The binder covers a patch on the bacterial UPF0235 protein GX659_03485 where a β-strand runs between two loops, with a helix on one side and neighbouring strands on the other. The binder is a nanobody, and both chains are numbered sequentially, without an antibody numbering scheme.

Target: MDLNFRKTSDGIVLNCRVTPRAKKSAIKGERLGVLQVALNAPPVDGKANEELIRLLSKSTGIPKSRILIIKGLAGRDKSVLFQGVTEKDLVFK

Starting nanobody: DVQLQASGGGSVQAGGSLRLSCVASQNILSAKILGWYRQVPGSQRERVALIGDWNSQYAGSVEGRFTISRDNAKNSIYLQMNNLKPEDSAVYYCRAKGSSEYWGQGTQVTVSS

A model of the two together, with the target as the first chain:
């Protein structure tokens, strides 16, 4: 995947585009450096964000406690920080 | 220009509580990595807690005892520190990081046994 990573002193930031109300939560791939994510959750605040964190944690092996949604409280475009990791640690299965 | 003003430090006995505040001079907190860091003399600043638009993250040494929060209407972030320990003694700094980086001036927390 050719994701646009931003390195910070706190970890790695990447952008996601989420599609809610999917039949299955899954990483769908990359488009123009942006991770494409389908979520089996309604597009109401909180539910999609919780499912996003759950999926990202499962897909990367990074604990939920190290995943921060920086931007995109209510929208489909999210910025996510993965704390204390490098790009080598950020592998989606 | 943008300034972060940290306050709320002080001296307490172990087991006590303090609430730190950090006020931004402008509405700049949205979509940034916001947090509290701490530093003892002779050491590097260490991350204590971060907060984004949705959720928060904590250093393991403070999880369960500290709570970071934000009030966008007041351009402020807070750190509620409960069950304080002598090893929590440090200067605490707030930070807002997006394309630019802003630091508060620091507030001293001293926990005596």
């Amino acid at each position: 995947m050719d994701l646009n990573f931003r390195k910070t002193s706190d970890g790695i930031v990447l952008n996601c585009r989420v599609t809610p109300r999917a039949k299955k939560s899954a990483i769908k791939g990359e488009r123009l450096g942006v991770l494409q994510v389908a979520l089996n959750a309604p597009p109401v605040d909180g539910k999609a964000n919780e499912e996003l964190i759950r999926l990202l944690s499962k897909s990367t092996g990074i604990p939920k406690s190290r995943i921060l949604i920086i931007k995109g409280l209510a929208g489909r475009d999210k910025s996510v920080l993965f704390q204390g990791v490098t790009e080598k640690d950020l592998v989606f299965k | 220009d943008v300034q972060l003003q940290a306050s709320g430090g002080g001296s307490v006995q172990a087991g006590g509580s303090l609430r730190l505040s950090c006020v931004a001079s402008q509405n700049i907190l949205s979509a940034k990595i916001l947090g509290w860091y701490r530093q003892v003399p002779g050491s590097q600043r260490e991350r204590v807690a971060l907060i984004g638009d949705w959720n928060s993250q904590y250093a393991g040494s403070v999880e369960g005892r500290f709570t970071i929060s934000r009030d966008n209407a007041k351009n402020s972030i807070y750190l509620q520190m409960n069950n304080l320990k002598p090893e929590d003694s440090a200067v605490y700094y707030c930070r807002a990081k997006g394309s630019s980086e802003y630091w508060g001036q620091g507030t001293q927390v001293t926990v005596s046994s």

All structures and binding outcomes here come from computed predictions, and none is measured.

At the start, the nanobody's CDR2 hydrogen-bonds to the target's backbone along Arg66 to Ile70, while CDR1 lies against Ile70 and Lys71. The binder's Tyr37, Arg47 and Arg95 gather around the target's Asp10. Each replacement is made in the binder and judged against the running best, initially this design.

The first variant, L50H, replaces a CDR2 leucine that rests on the target's Asp10. The predicted effect is strongly negative. Histidine keeps that contact and adds a hydrogen bond to the target's Gln83, so the contacts don't explain the loss. Perhaps a polar ring fits this spot less well than leucine.

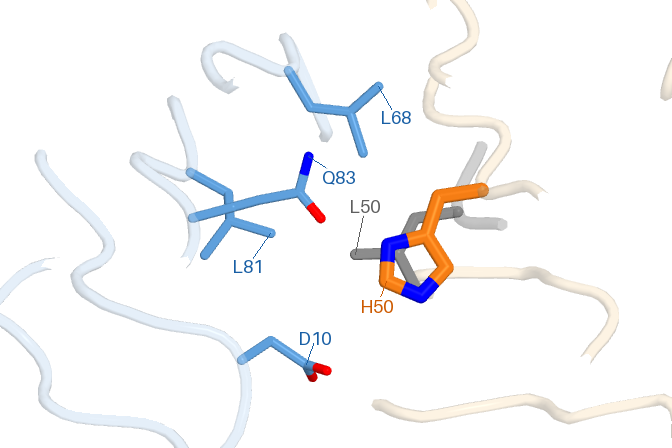
L50H beside Asp10, Leu68, Leu81 and Gln83, with the old side chain gray, the new one orange and target residues blue. These views use one predicted model apiece and draw its polar contacts as dashes; the text counts only contacts that most of the models share.

In CDR1, A31F enlarges an alanine that touches the target's Lys71. This is predicted to weaken binding. The phenylalanine finds no lasting contact, and the binder's Lys32 now sits near the target's Arg6, so the bulk may shift the loop and bring like charges together.

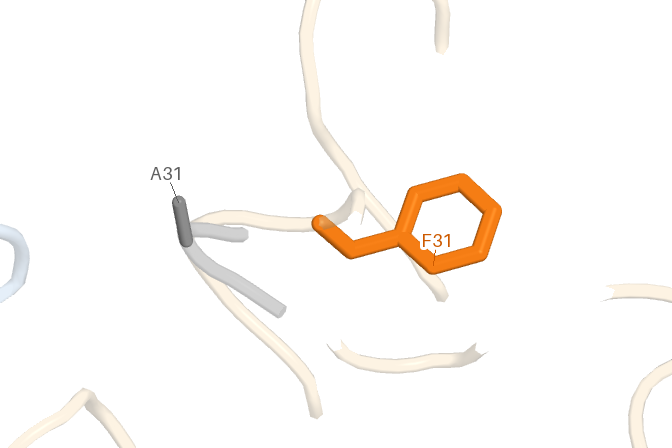
A31F, with the old binder laid onto the new pose and no target residue close enough to draw.

W54H changes the CDR2 tryptophan that lies across the target's Gly46, Asn49, Ile69 and Leu73. The modelled interaction gets weaker. Histidine hydrogen-bonds to Asn49, Glu50 and the Ile69 backbone but loses Leu73. Nonpolar coverage probably matters more here than added polar bonds, which must compete with water.

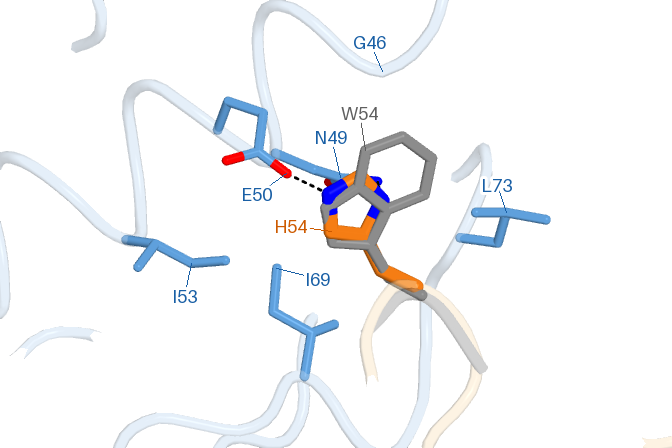
W54H among Gly46, Asn49, Glu50, Ile53, Ile69 and Leu73.

L50S/G98S alters both the leucine against the target's Asp10 and a CDR3 glycine with no stable target contact. The pair is predicted to diminish binding sharply, and the nanobody cannot be placed reliably. Losing leucine's nonpolar bulk would fit the histidine result, but either replacement could be responsible.

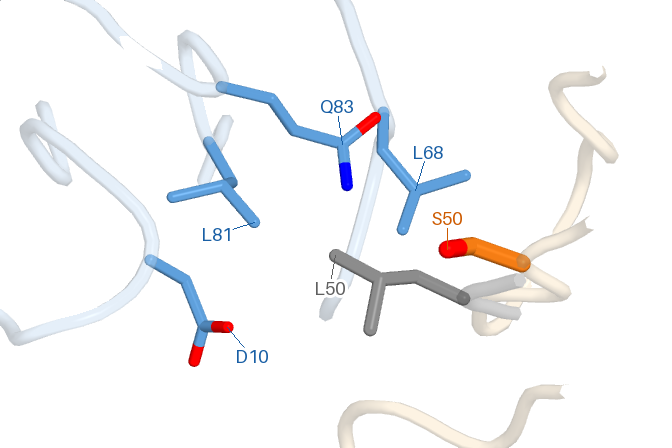
L50S with Asp10, Leu68, Leu81 and Gln83.

A31G removes the methyl group that meets the target's Lys71. Predicted binding is about unchanged, and the running best stays. Glycine only grazes Ile70 and Lys71, and the binder's Arg47 loses its contact with the target's Gln83. The methyl apparently contributes little.

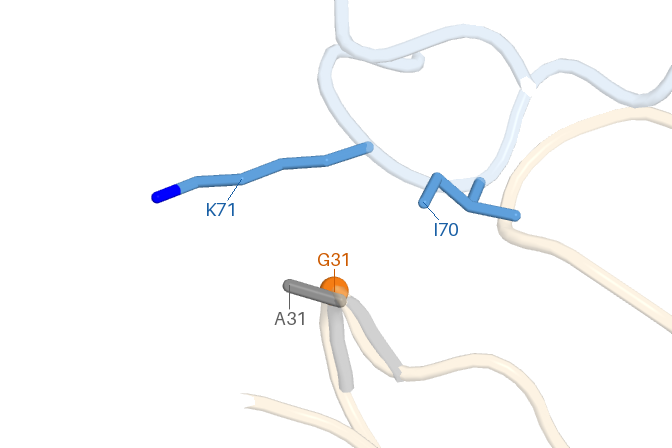
A31G next to Ile70 and Lys71.

I33V/N55K shortens an isoleucine lying on the target's Ile70 and replaces an asparagine that touches Leu68 and hydrogen-bonds to the backbone of Ile67 and Ile69. The modelled interaction gets much weaker, with no dependable binding geometry. Lysine cannot reproduce an amide's paired donor and acceptor, which is a plausible cause, though the shorter valine may also matter.

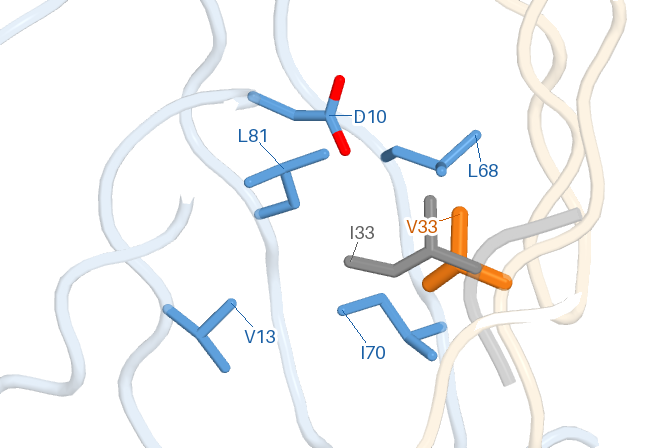
I33V near Asp10, Val13, Leu68, Ile70 and Leu81, with the variant laid onto the earlier design's pose.

D53E/W54F changes adjacent CDR2 residues. The aspartate pairs its backbone with the target's Ile69 and Ile70 and touches Lys71 and Leu73, while the tryptophan spans Gly46, Asn49, Ile69 and Leu73. The predicted effect is positive, and this becomes the running best. Glu53 gives up the Ile70 backbone bond but reaches the backbone of Gly72 and Leu73. Phe54 keeps the tryptophan's partners and adds the helix residues Glu50 and Ile53. Longer reach and a better-seated ring may both help, but their shares cannot be separated.

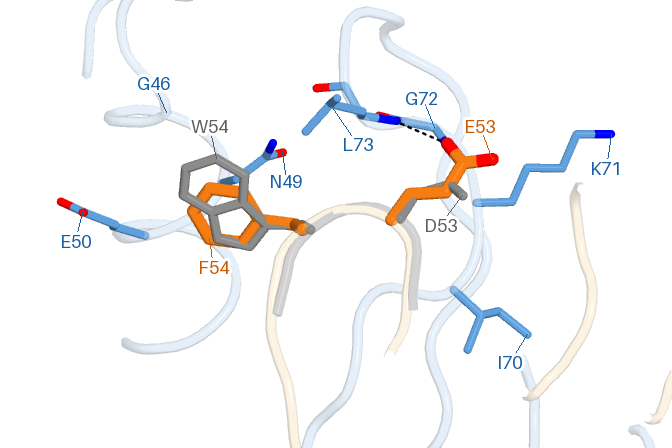
D53E/W54F with Gly46, Asn49, Glu50 and Ile70 to Leu73.

I33V/F54D trims the isoleucine, now against the target's Ile70 and Leu81, and replaces the ring lying between helix and strand. The combination is predicted to weaken binding greatly and yields no trustworthy arrangement of the chains. A carboxylate seems ill-suited to a partly nonpolar site beside the target's Glu50. However, both variants carrying Val33 fare badly, so it remains a suspect.

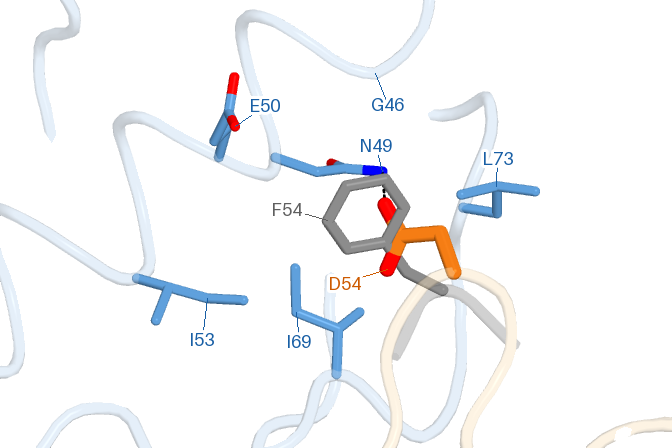
F54D among Gly46, Asn49, Glu50, Ile53, Ile69 and Leu73.

L50P/R95N replaces two partners of the target's Asp10: the leucine resting on it and the CDR3 arginine that forms a salt bridge with it and a hydrogen bond with Ser9. The predicted effect is heavily negative, and the binder's position becomes uncertain. Proline may distort the start of CDR2, and asparagine cannot form a salt bridge, but neither is tested alone.

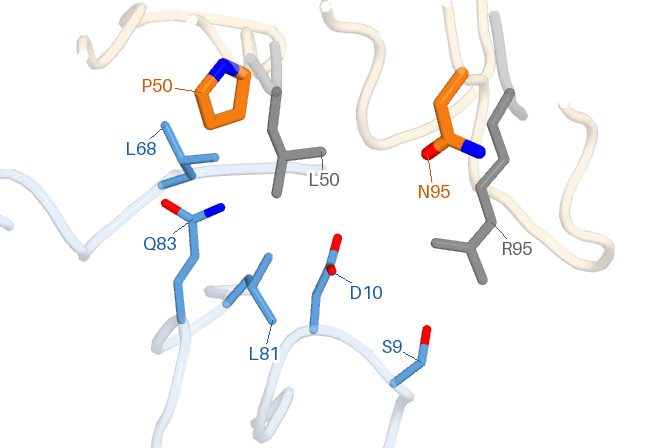
L50P/R95N with Ser9, Asp10, Leu68, Leu81 and Gln83.

S56D puts a charge on a CDR2 serine that only brushes the target's Leu68. The modelled interaction weakens. Aspartate remains just as peripheral, and the binder's Leu50 gains a contact with Leu68. The contacts offer no clear explanation, although the new charge has no evident partner.

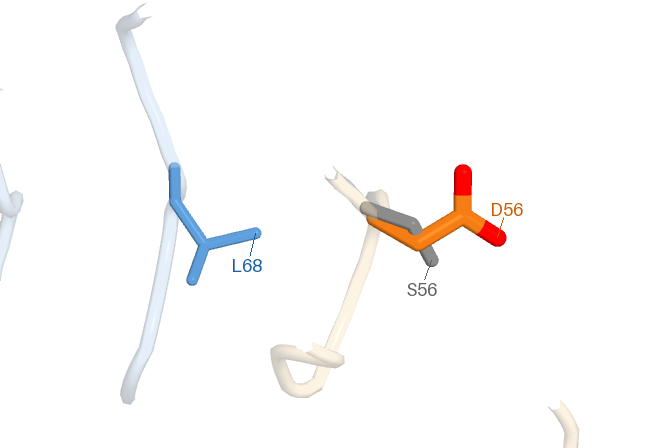
S56D beside Leu68.

K32D reverses the charge of a CDR1 lysine that makes only glancing contact with the target's Ile70. It is predicted to boost binding and joins the running best. Asp32 forms salt bridges with the target's Arg6 and Lys71 and lies against Val13 and Ile70. The binder's Ser30, Glu53 and Gln57 gain hydrogen bonds involving backbone atoms, while Ala31 loses its packing on Lys71 and Ile33 on Ile70. The likely reason is charge complementarity, since an acid suits a site between two basic residues.

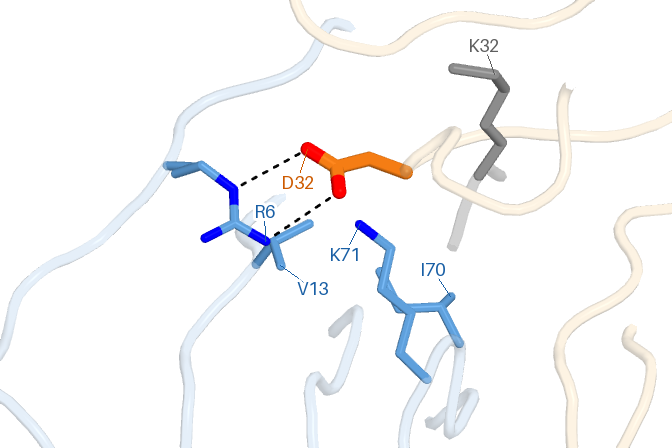
K32D with Arg6, Val13, Ile70 and Lys71.

Q57L replaces a CDR2 glutamine that hydrogen-bonds to the target's Gln83 and the backbone of Ser65, Arg66 and Ile67, and also touches Leu68. The modelled interaction gets stronger, so the leucine is carried forward. Those hydrogen bonds disappear, as does the contact between the binder's Ile33 and the target's Thr8, but Leu57 fits against Ser65 through Leu68 and Gln83. Burying nonpolar surface probably pays better here than polar bonds that water could equally supply.

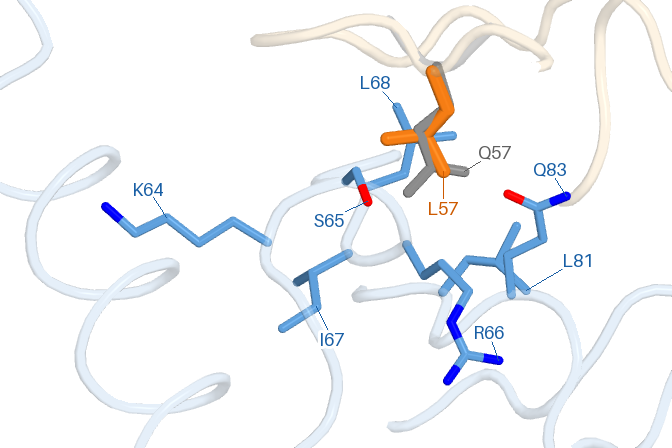
Q57L with Lys64 to Leu68, Leu81 and Gln83.

I51F enlarges a CDR2 isoleucine that scarcely meets the target's Leu68. The replacement is predicted to diminish binding. Phenylalanine makes no more contact than isoleucine did, so the cause may lie within the nanobody, where this side chain could support CDR2.

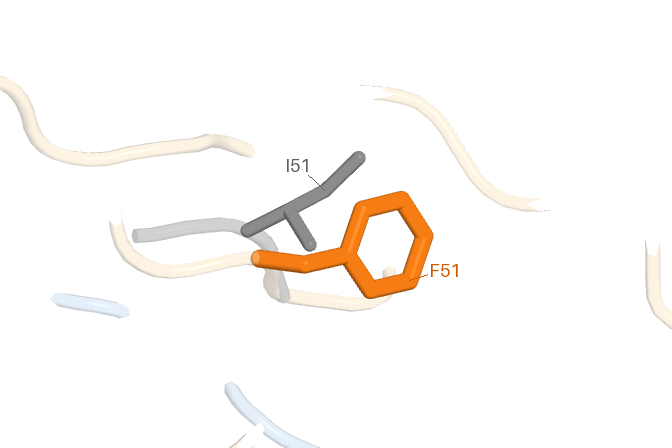
I51F, with no target residue close enough to draw.

A31Y/F54R changes an alanine now just grazing the target's Lys71 and the phenylalanine covering Gly46, Asn49, Glu50, Ile53, Ile69 and Leu73. Predicted binding weakens markedly. Tyr31 adds no contact. Arg54 hydrogen-bonds to the Gly72 backbone, but of the ring's partners it keeps only Asn49 and Ile69, and it approaches the like-charged Lys78. The binder's Ser30, Asp32 and Tyr37 each lose a contact too. Both replacements echo earlier losses, from bulk at 31 and polarity at 54, so both may contribute.

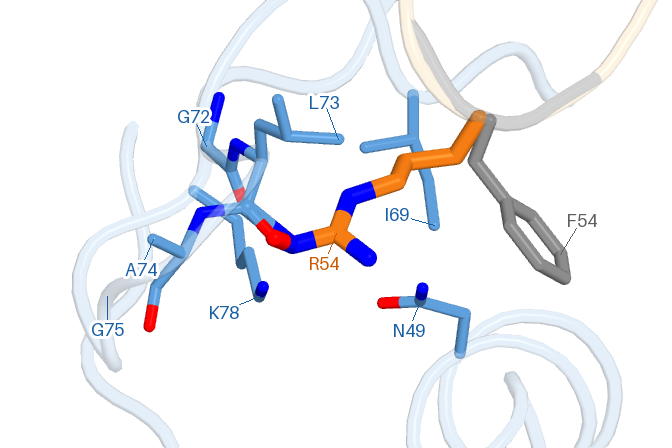
F54R near Asn49, Ile69, Gly72, Leu73 and Lys78.

G52D/S56G alters a glycine that skims the target's Leu68, Ile69 and Ile70, along with the serine near Leu68. The modelled interaction is far weaker, and no convincing complex forms. A side chain at 52 may crowd the closely apposed backbones, while glycine at 56 may loosen the loop.

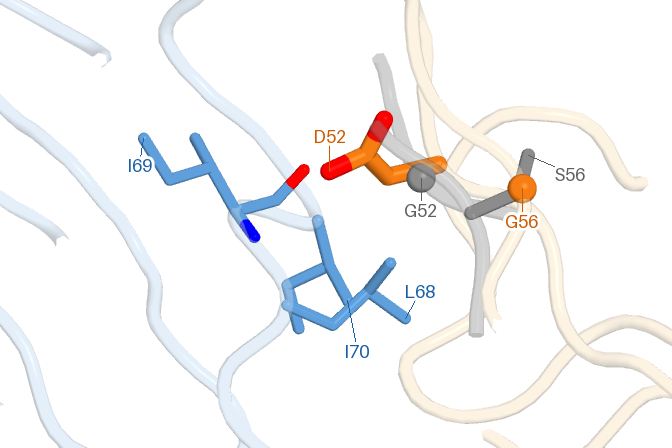
G52D/S56G with Leu68, Ile69 and Ile70, the variant laid onto the earlier design's pose.

I51P returns to the isoleucine at the fringe of the target's Leu68. Here the predicted effect is strongly negative. Proline is equally marginal, but contacts shift around it: the binder's Asp32, Ile33 and Leu57 lose Val13, Leu81 and Ser65, respectively, while Ile33 gains Thr8 and Leu50 gains Asp10. Together with I51F, this suggests that Ile51 shapes the binding surface from behind.

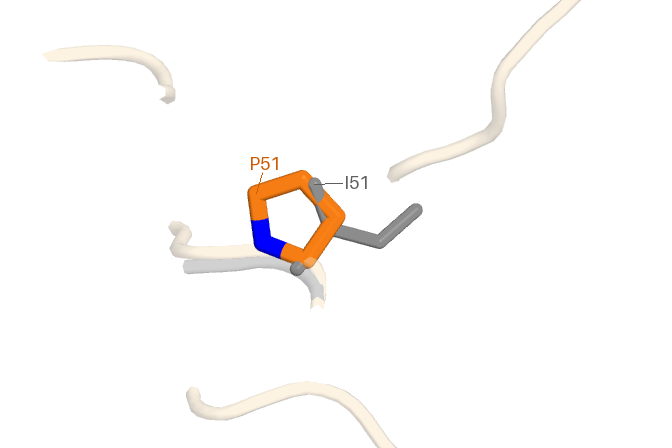
I51P, with no target residue near enough to be shown.

S30N/R95S replaces a CDR1 serine whose backbone hydrogen-bonds to the target's Lys71, and the arginine engaging Ser9 and Asp10. The predicted effect is roughly neutral, and neither replacement is kept. Neither new residue holds a stable contact, and the binder's Asp32, Tyr37 and Glu53 each lose one. Meanwhile its Leu29 takes over the bond to Lys71, Ile33 regains Ile70 and Leu50 meets Asp10, which may compensate. The Arg95 salt bridge thus looks dispensable here, casting suspicion on the proline in L50P/R95N.

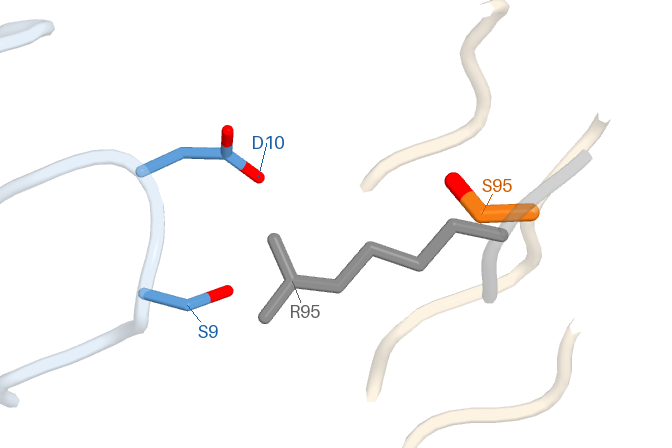
R95S beside Ser9 and Asp10.

The best design overall carries K32D/D53E/W54F/Q57L. It is predicted to bind far more strongly than the starting nanobody, with a confidently modelled interface.

Final nanobody: DVQLQASGGGSVQAGGSLRLSCVASQNILSADILGWYRQVPGSQRERVALIGEFNSLYAGSVEGRFTISRDNAKNSIYLQMNNLKPEDSAVYYCRAKGSSEYWGQGTQVTVSS

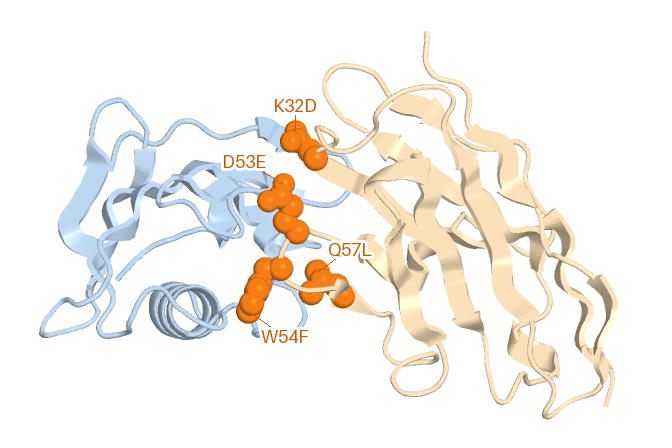
The whole final complex, with the target pale blue, the binder pale orange and side chains that differ from the start as orange spheres.

For this target, the predictions favor a CDR2 that hydrogen-bonds along the backbone from Ile67 to Leu73, through the binder's Glu53, Phe54 and Asn55. On either side they favor nonpolar groups: an aromatic ring at binder position 54 against the target's helix, Ile69 and Leu73, and leucine at 57 over Ser65 to Leu68 and Gln83. Position 32 does best with an acid, facing the target's Arg6 and near Lys71. The binder's Tyr37 and Arg95 engage Asp10, though the arginine appears negotiable.

The predictions also favor keeping Leu50, Ile51, Ser56 and a small residue at 31 and, on evidence from paired replacements only, Ile33, Gly52 and Asn55. They disfavor polar or charged side chains at 54, aromatic bulk at 31 or 51, proline at the start of CDR2, and giving up nonpolar contact merely to add hydrogen bonds.